An exposed tryptophan, a small nonpolar patch, charged side chains and open backbone groups lie side by side at this site, so a binder has to cover greasy surface without stranding polar atoms. The target is thioredoxin TrxC from Cellvibrionales, and the binder is a 76-residue minibinder.

Target: MAKLQTVCPACGTLNRLDAERITDRPTCGRCHALLAPGTPQDIDDASFTRMLQKDELPLLVDFWAEWCGPCKMFAPTYAKLAATRPDVRFLKVNTERAVETAANWQIRSIPTLMLFHRGKQLARQSGAMSEPQLTQWLQQALAEMPR

Starting binder and initial lead: MIIKVKDLEFRVDKEKGERSSSGSILYRLEELNSDKKAAAVARRYSKPDEPNVYKLLVHYEDEDGNVKISPVTVRD

Predicted starting complex, target first:
């Protein structure tokens, strides 16, 4: 039975659980918040670095900024998908605040989506996507993920 | 100070930066020959022997309305 290590989105505590239980509304052993709450999580530079190092879920990241109109128009689509995929960590990284992350991953336009797993970039897409495009893109990127 | 991104020029007012929780500083930029919008974020700088060097991530709107991010290094 495969184990999954994931970072609690509320308190940052590492949790280990059987991987199939991520869909069963598991709670953090320390703070009791949902480990997969179904909402995108805003993340800063330090927390993103920790997520890349410690969280074994696929990490989907929406790079955005406050005055970026297309970013704000895309946000509801991103949030809707997050509600249906407890097996993916949905993160939002504000490029005006998480400057180190935006620079290190060479973000040159926004919105940009990137999929990471175990510290590696697996997929990258610039520009806002429709709900069907986003769903298909993510499904294809996850299917190519090595096990 | 004046920064250039492609064929655009922006003025950065060092006195009007907003510090983030991570220590980076956000500047709202003014394009010298246009009303196009841009913002620059100065990275937290850790080299004490180069205090006049700014490493910026400039967020600007191109002619098509897309938001681009360009790294720029300037000496003030």
């Amino acid at each position: 039975m495969a184990k999954l290590q994931t970072v609690c989105p509320a308190c940052g505590t590492l949790n280990r659980l059987d991987a199939e239980r991520i869909t069963d509304r598991p709670t953090c052993g320390r703070c009791h918040a949902l480990l997969a709450p179904g909402t995108p999580q805003d993340i800063d530079d330090a927390s993103f670095t920790r997520m890349l190092q410690k969280d074994e879920l696929p990490l989907l990241v929406d790079f955005w900024a406050e005055w970026c109109g297309p970013c704000k128009m895309f946000a509801p689509t991103y949030a809707k998908l997050a509600a249906t995929r407890p097996d993916v960590r949905f993160l939002k990284v504000n490029t005006e605040r998480a400057v180190e992350t935006a620079a290190n991953w060479q973000i040159r336009s926004i919105p940009t989506l990137m999929l990471f797993h175990r510290g590696k970039q697996l997929a990258r897409q610039s520009g806002a996507m429709s709900e069907p495009q986003l769903t298909q893109w993510l499904q294809q990127a996850l299917a190519e993920m090595p096990r | 100070m004046i920064i250039k991104v492609k064929d655009l020029e922006f003025r950065v007012d060092k006195e009007k930066g907003e510090r983030s929780s991570s220590g980076s500083i956000l500047y709202r930029l003014e394009e010298l020959n246009s009303d196009k919008k841009a913002a620059a974020v100065a990275r937290r700088y850790s080299k004490p022997d180069e205090p006049n060097v700014y490493k910026l991530l400039v967020h600007y709107e191109d002619e098509d309305g897309n938001v681009k991010i360009s790294p720029v290094t300037v000496r003030d």

Every structure and binding outcome here is computed, and nothing is measured. Edits always name binder residues.

## Design 1

Problem: Binder Val41 touches target Glu96 and Val99, while binder Val67 and Ile69 pair backbones with target Ile110 and Arg108. Should V41K, V67W and I69Y go into affinity maturation?

Solution: No; they are predicted to undermine binding severely. No reliable pose emerges; the aromatics may crowd the paired strand.

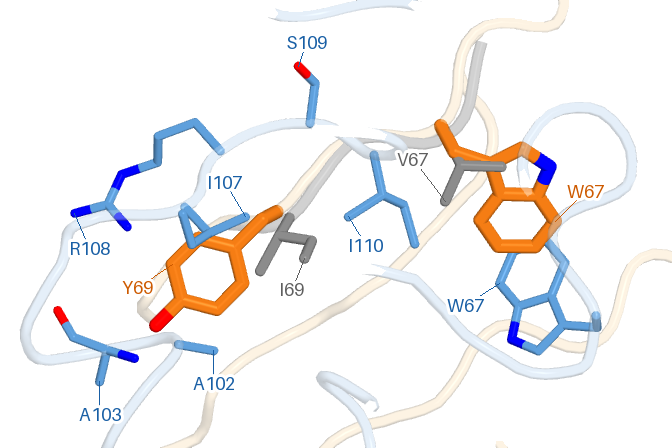
I69Y and V67W overlaid on the earlier pose near target Trp67 and Arg108, with old side chains gray, new ones orange and target residues blue. In every panel, a dashed line is a polar contact in that particular model; the description keeps to bonds found in a majority of the models.

## Design 2

Problem: Binder Ser20 has no steady contact; Arg28 and Arg43 form salt bridges with target Glu96 and Glu100. Is binding increased, decreased or unchanged by S20T, R28Q and R43K?

Solution: About unchanged in the prediction, so the current lead stays. Both bridges vanish, but Lys43 hydrogen-bonds to target Glu96's backbone, perhaps compensating.

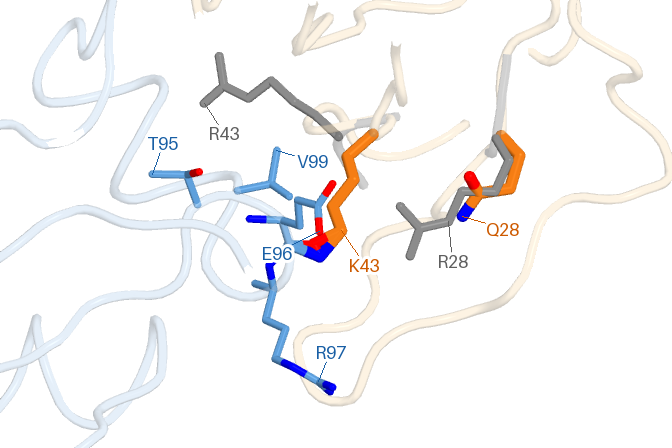
R43K and R28Q near target Glu96 and Val99, with the old binder overlaid on the new pose.

## Design 3

Problem: Binder His59 hydrogen-bonds to target Thr95, Glu61 grazes target Trp67, and Lys68 brushes target Arg108 and Ser109. Do H59R, E61A and K68S strengthen, weaken or preserve binding?

Solution: They greatly weaken it, by this prediction. The pose is uncertain; arginine may not fit histidine's compact space.

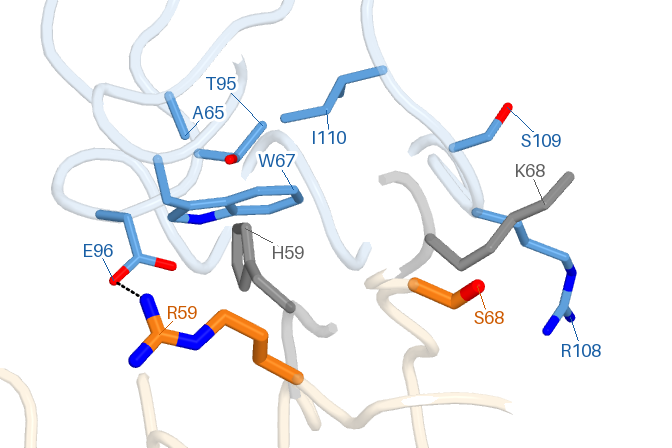
H59R and K68S near target Thr95 and Ser109.

## Design 4

Problem: Binder Lys37 grazes target Trp67, Leu57 covers target Val99, Ala102 and Ala103, and Ile69 meets target Ile107. What is the likely effect of K37N, L57A and I69T?

Solution: Expected binding is badly impaired, with no dependable pose. Smaller side chains probably leave nonpolar surface uncovered.

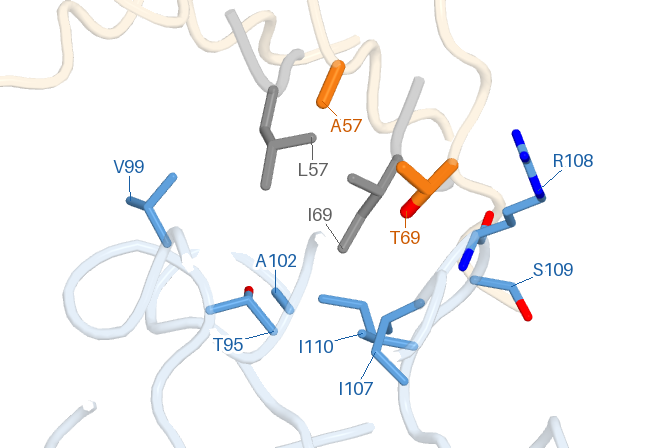
I69T and L57A near target Val99 and Ile107.

## Design 5

Problem: Binder Ala39 touches target Trp67, Val41 touches target Val99, and Arg43 pairs with target Glu100. Do A39V, V41F and R43L reduce affinity?

Solution: Yes, predicted affinity decreases. All three contacts disappear, though Leu43 still meets target Val99. Added hydrophobicity apparently cannot replace fit and charge pairing.

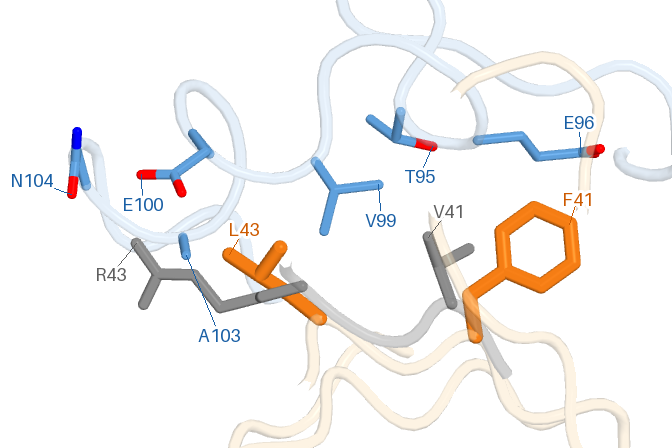
R43L and V41F near target Glu96, Val99 and Glu100.

## Design 6

Problem: Binder Ser20 and loop residue Glu50 lack steady contacts, and Lys37 skims target Trp67. Should S20L, K37P and E50P go forward?

Solution: Yes; they boost predicted binding, and this becomes the current lead. Leu20 rests against target Arg97 and Pro37 against target Trp67, while Pro50 makes no steady contact. Leucine may suit arginine's hydrocarbon stem, and proline the flat indole.

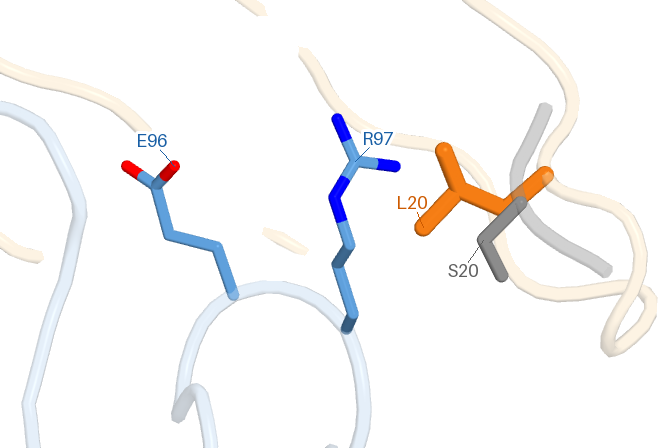
S20L near target Glu96 and Arg97.

## Design 7

Problem: Binder Ala38 and Ala39 brush target Trp67, and Leu57 covers the target's Val99 helix. How would you classify the effect of A38L, A39Y and L57M?

Solution: Computed binding is sharply decreased. Tyr39 meets target Trp67, but Met57 keeps only target Ala103, and binder Leu20, Leu26 and Arg28 lose contacts. Extra bulk may shift the sheet.

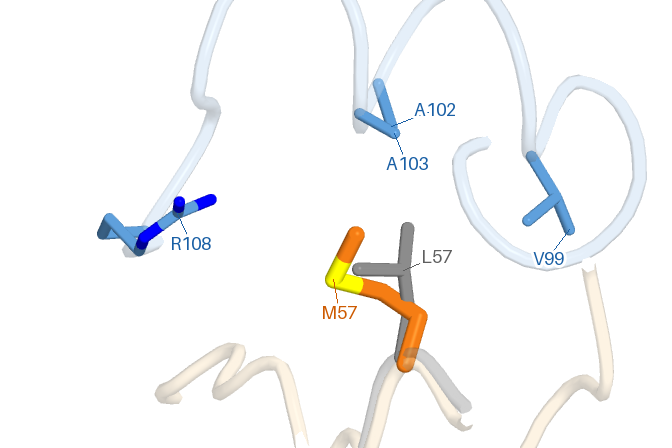
L57M near target Val99, Ala102 and Ala103.

## Design 8

Problem: Binder Glu30 has no steady contact, Ala42 grazes target Val99, and Glu61 grazes target Trp67. What is your best estimate for E30I, A42Q and E61Y?

Solution: Predicted binding strengthens, and all three join the current lead. Tyr61 lies against target Trp67 and hydrogen-bonds to its backbone. Ile30 and Gln42 have no steady contacts, so tyrosine's ring and hydroxyl offer a plausible explanation, though the edit is never tested alone.

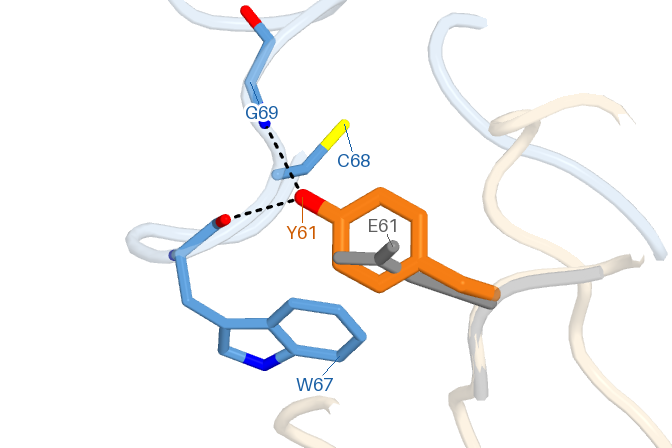
E61Y near target Trp67, Cys68 and Gly69.

## Design 9

Problem: Binder Pro37 now only skims target Trp67, Arg43 pairs with target Glu100, and Ser46 lacks a steady contact. Do P37K, R43M and S46D improve, impair or maintain binding?

Solution: They are expected to impair it. Neutral Met43 cannot keep the salt bridge, and binder Leu57 loses target Val99; both may contribute.

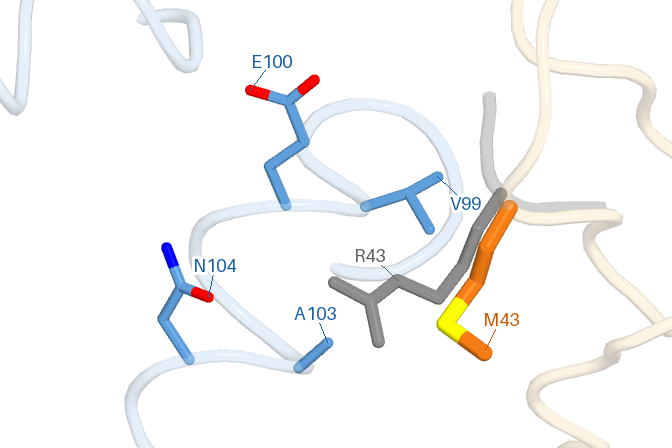
R43M near target Glu100 and Ala103.

## Design 10

Problem: Binder Val53 has no steady contact, while Pro37 borders target Trp67 and Arg43 bridges to target Glu100. Do P37K, R43M and V53I reduce affinity?

Solution: Yes, modelled affinity decreases, although Lys37 meets target Trp67 and Met43 meets target Val99. The repeated decline implicates the two shared edits without separating them.

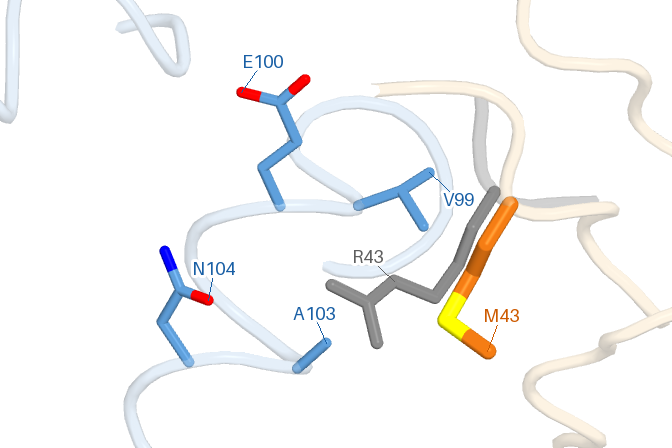
R43M near target Val99 and Glu100.

## Design 11

Problem: Binder Val67 nestles against target Trp67, Cys68 and Ile110; binder Ile69 and Pro71 touch target Arg108. Should V67Y, I69S and P71E be kept?

Solution: No; predicted binding suffers greatly, leaving no trustworthy pose. This strand probably needs closely fitting nonpolar side chains to support its backbone pairing.

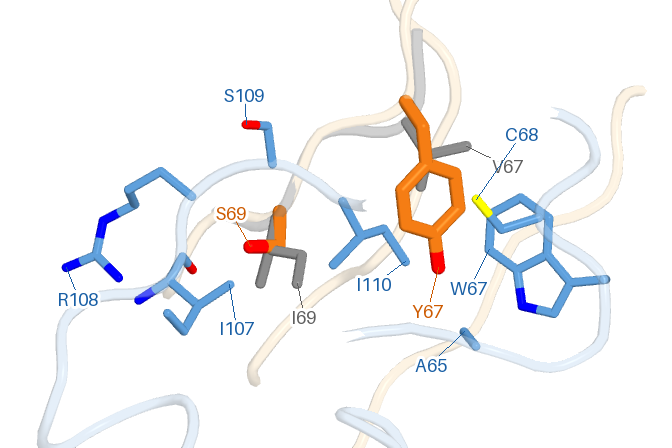
V67Y and I69S overlaid on the earlier pose near target Arg108 and Ile110.

## Design 12

Problem: Binder Arg43 pairs with target Glu100, Tyr60 grazes target Trp67, and Ile69 contacts target Thr95 and Ile107. Is binding increased, decreased or unchanged by R43H, Y60A and I69Y?

Solution: Greatly decreased, as modelled. Again a design carrying Tyr69 has no reliable pose, suggesting limited room there.

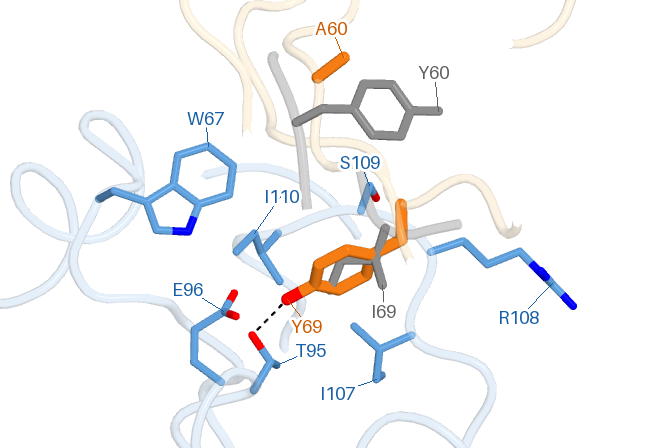
I69Y and Y60A near target Trp67 and Ile107.

## Design 13

Problem: Binder Ser24 brushes target Val99, while Pro37 and Ala38 skim target Trp67. Do S24A, P37N and A38V strengthen, weaken or preserve binding?

Solution: They weaken it considerably, by this prediction. Ala24 settles against target Val99 and Asn37 loses contact, small changes that do not explain the large drop.

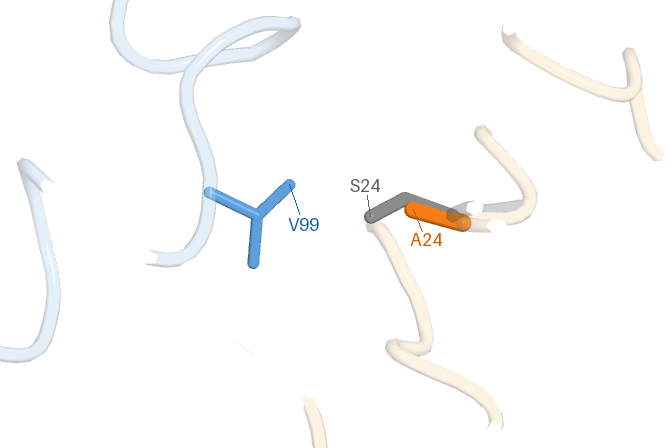
S24A beside target Val99.

## Design 14

Problem: Binder Ala39 touches target Trp67, His59 hydrogen-bonds to target Thr95, and Lys68 meets target Ser109. What is the likely effect of A39R, H59F and K68Y?

Solution: Computed binding is severely impaired. Phe59 keeps the packing but cannot make the hydrogen bond. Arg39 bridges to target Glu96 as binder Arg28 loses that bridge, and binder Leu20 and Leu26 lose contacts, probably a poor trade.

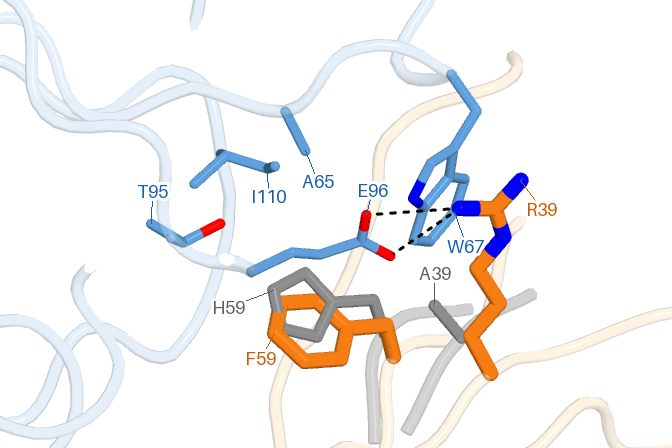
H59F and A39R near target Trp67, Thr95 and Glu96.

## Design 15

Problem: Binder Leu26 contacts target Glu96, Leu57 the target's Val99 helix, and Lys68 target Ser109. Do L26A, L57V and K68H reduce affinity?

Solution: Yes, predicted affinity falls steeply. Ala26 and Val57 lose their contacts, apparently too short to reach, and His68 only grazes the target.

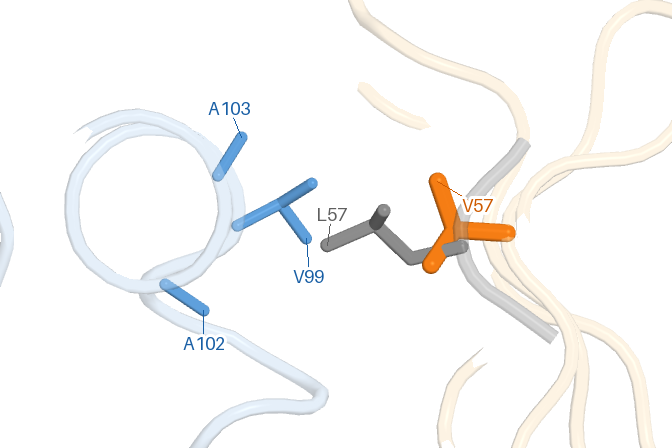
L57V near target Val99, Ala102 and Ala103.

## Design 16

Problem: Binder Pro37 skims target Trp67, Tyr61 lies against it, and Arg43 pairs with target Glu100. Should P37E, R43Y and Y61E go into affinity maturation?

Solution: No; they badly undermine modelled binding. Tyr43 touches the target helix without a salt bridge, and Glu61 loses the hydrogen bond. Carboxylates probably make poor cover for tryptophan.

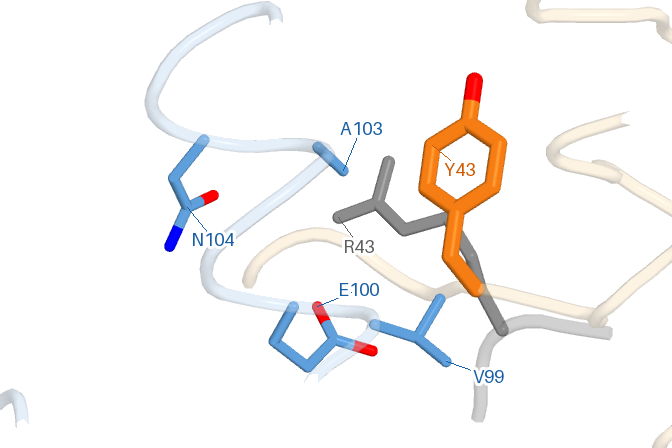
R43Y near target Val99, Glu100 and Ala103.

## Design 17

Problem: Binder Lys16 lacks a steady contact, Arg28 pairs with target Glu96, and Tyr61 holds target Trp67. How would you classify K16R, R28P and Y61E?

Solution: Predicted binding is greatly decreased. Pro28 loses the bridge and may distort its strand, while Glu61 scarcely reaches target Trp67.

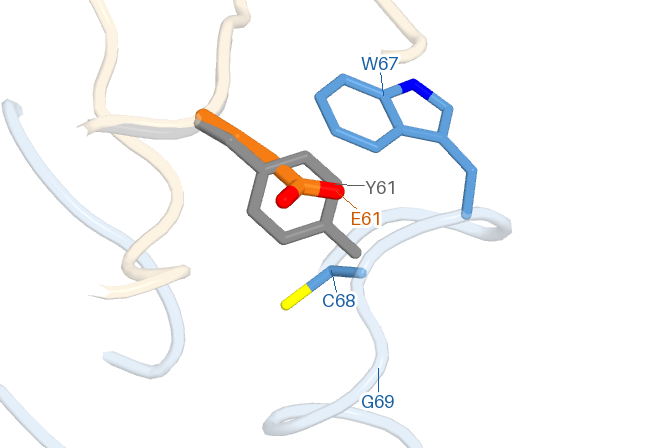
Y61E near target Trp67 and Cys68.

## Design 18

Problem: Binder Leu57, Tyr61 and Ile69 contact target Val99, Trp67 and Ile107, respectively. What is your best estimate for L57A, Y61F and I69M?

Solution: Expected binding is much weaker, with no dependable pose. Alanine shortens the reach, phenylalanine lacks the hydroxyl and methionine adds flexibility; any could contribute.

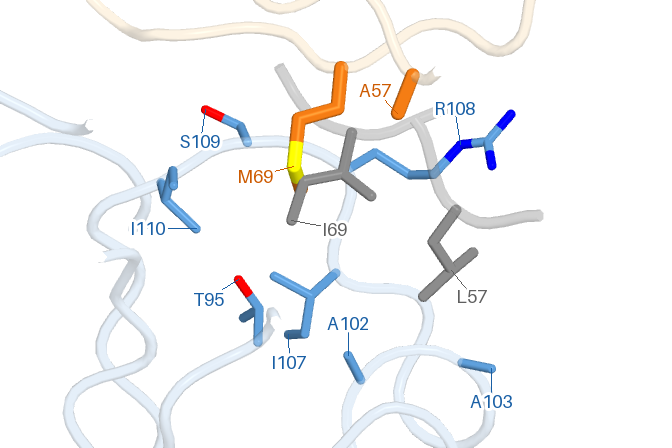
I69M and L57A near target Ala102 and Ile107.

## Design 19

Problem: Binder Pro37 brushes target Trp67, Tyr61 hydrogen-bonds to its backbone, and Arg43 bridges to target Glu100. Do P37K, R43L and Y61Q improve, impair or maintain binding?

Solution: They are predicted to impair it severely. Leu43 touches target Val99 without the bridge, and Gln61 merely grazes target Trp67, suggesting that an amide cannot replace tyrosine.

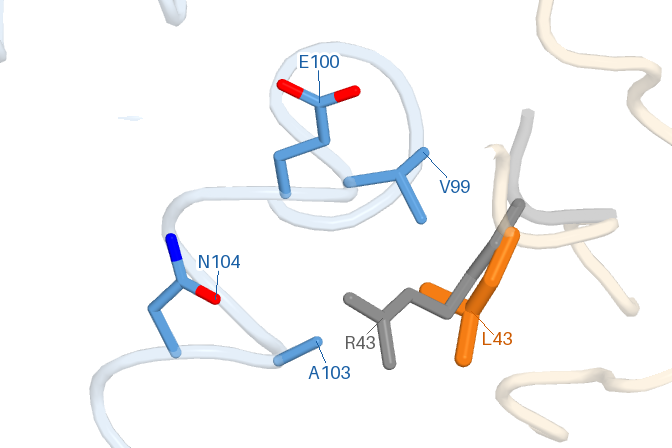
R43L near target Val99 and Glu100.

## What the target favors

The best overall is Design 8, carrying S20L, E30I, K37P, A42Q, E50P and E61Y. It is predicted to bind far better than the start, with a confidently modelled interface.

Final binder: MIIKVKDLEFRVDKEKGERLSSGSILYRLIELNSDKPAAAVQRRYSKPDPPNVYKLLVHYYDEDGNVKISPVTVRD

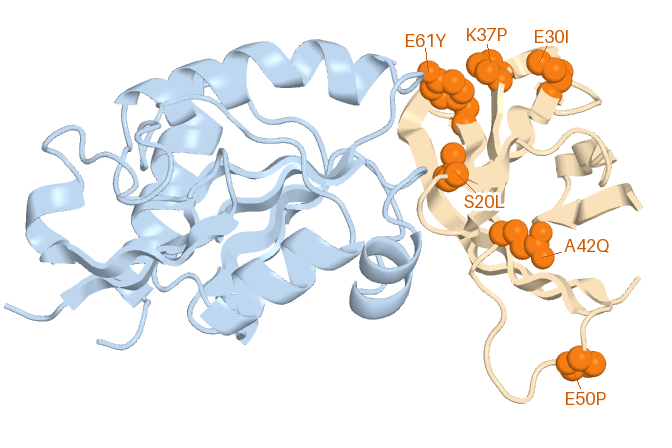
The final complex, with the target pale blue, the binder pale orange and side chains changed from the start as orange spheres.

Because edits come in groups, each position's preference is an inference. The predictions favor a binder strand whose branched, nonpolar Val67 and Ile69 pair backbones with target Ile110 and Arg108, with Leu57 reaching the target's Val99 helix. They favor rings that both pack and hydrogen-bond: binder His59 at target Thr95, and Tyr61 at target Trp67, with compact Pro37 and Ala39 nearby.

At the rim, they favor binder Leu20 and Leu26 against target Arg97 and Glu96, and a positive residue at binder position 43, where arginine reaches target Glu100 and lysine appears tolerated. They disfavor aromatics at binder positions 67 and 69, small polar residues at 69, shortening Leu57, enlarging Ala39 or Val41, and trading Tyr61 for glutamate or glutamine.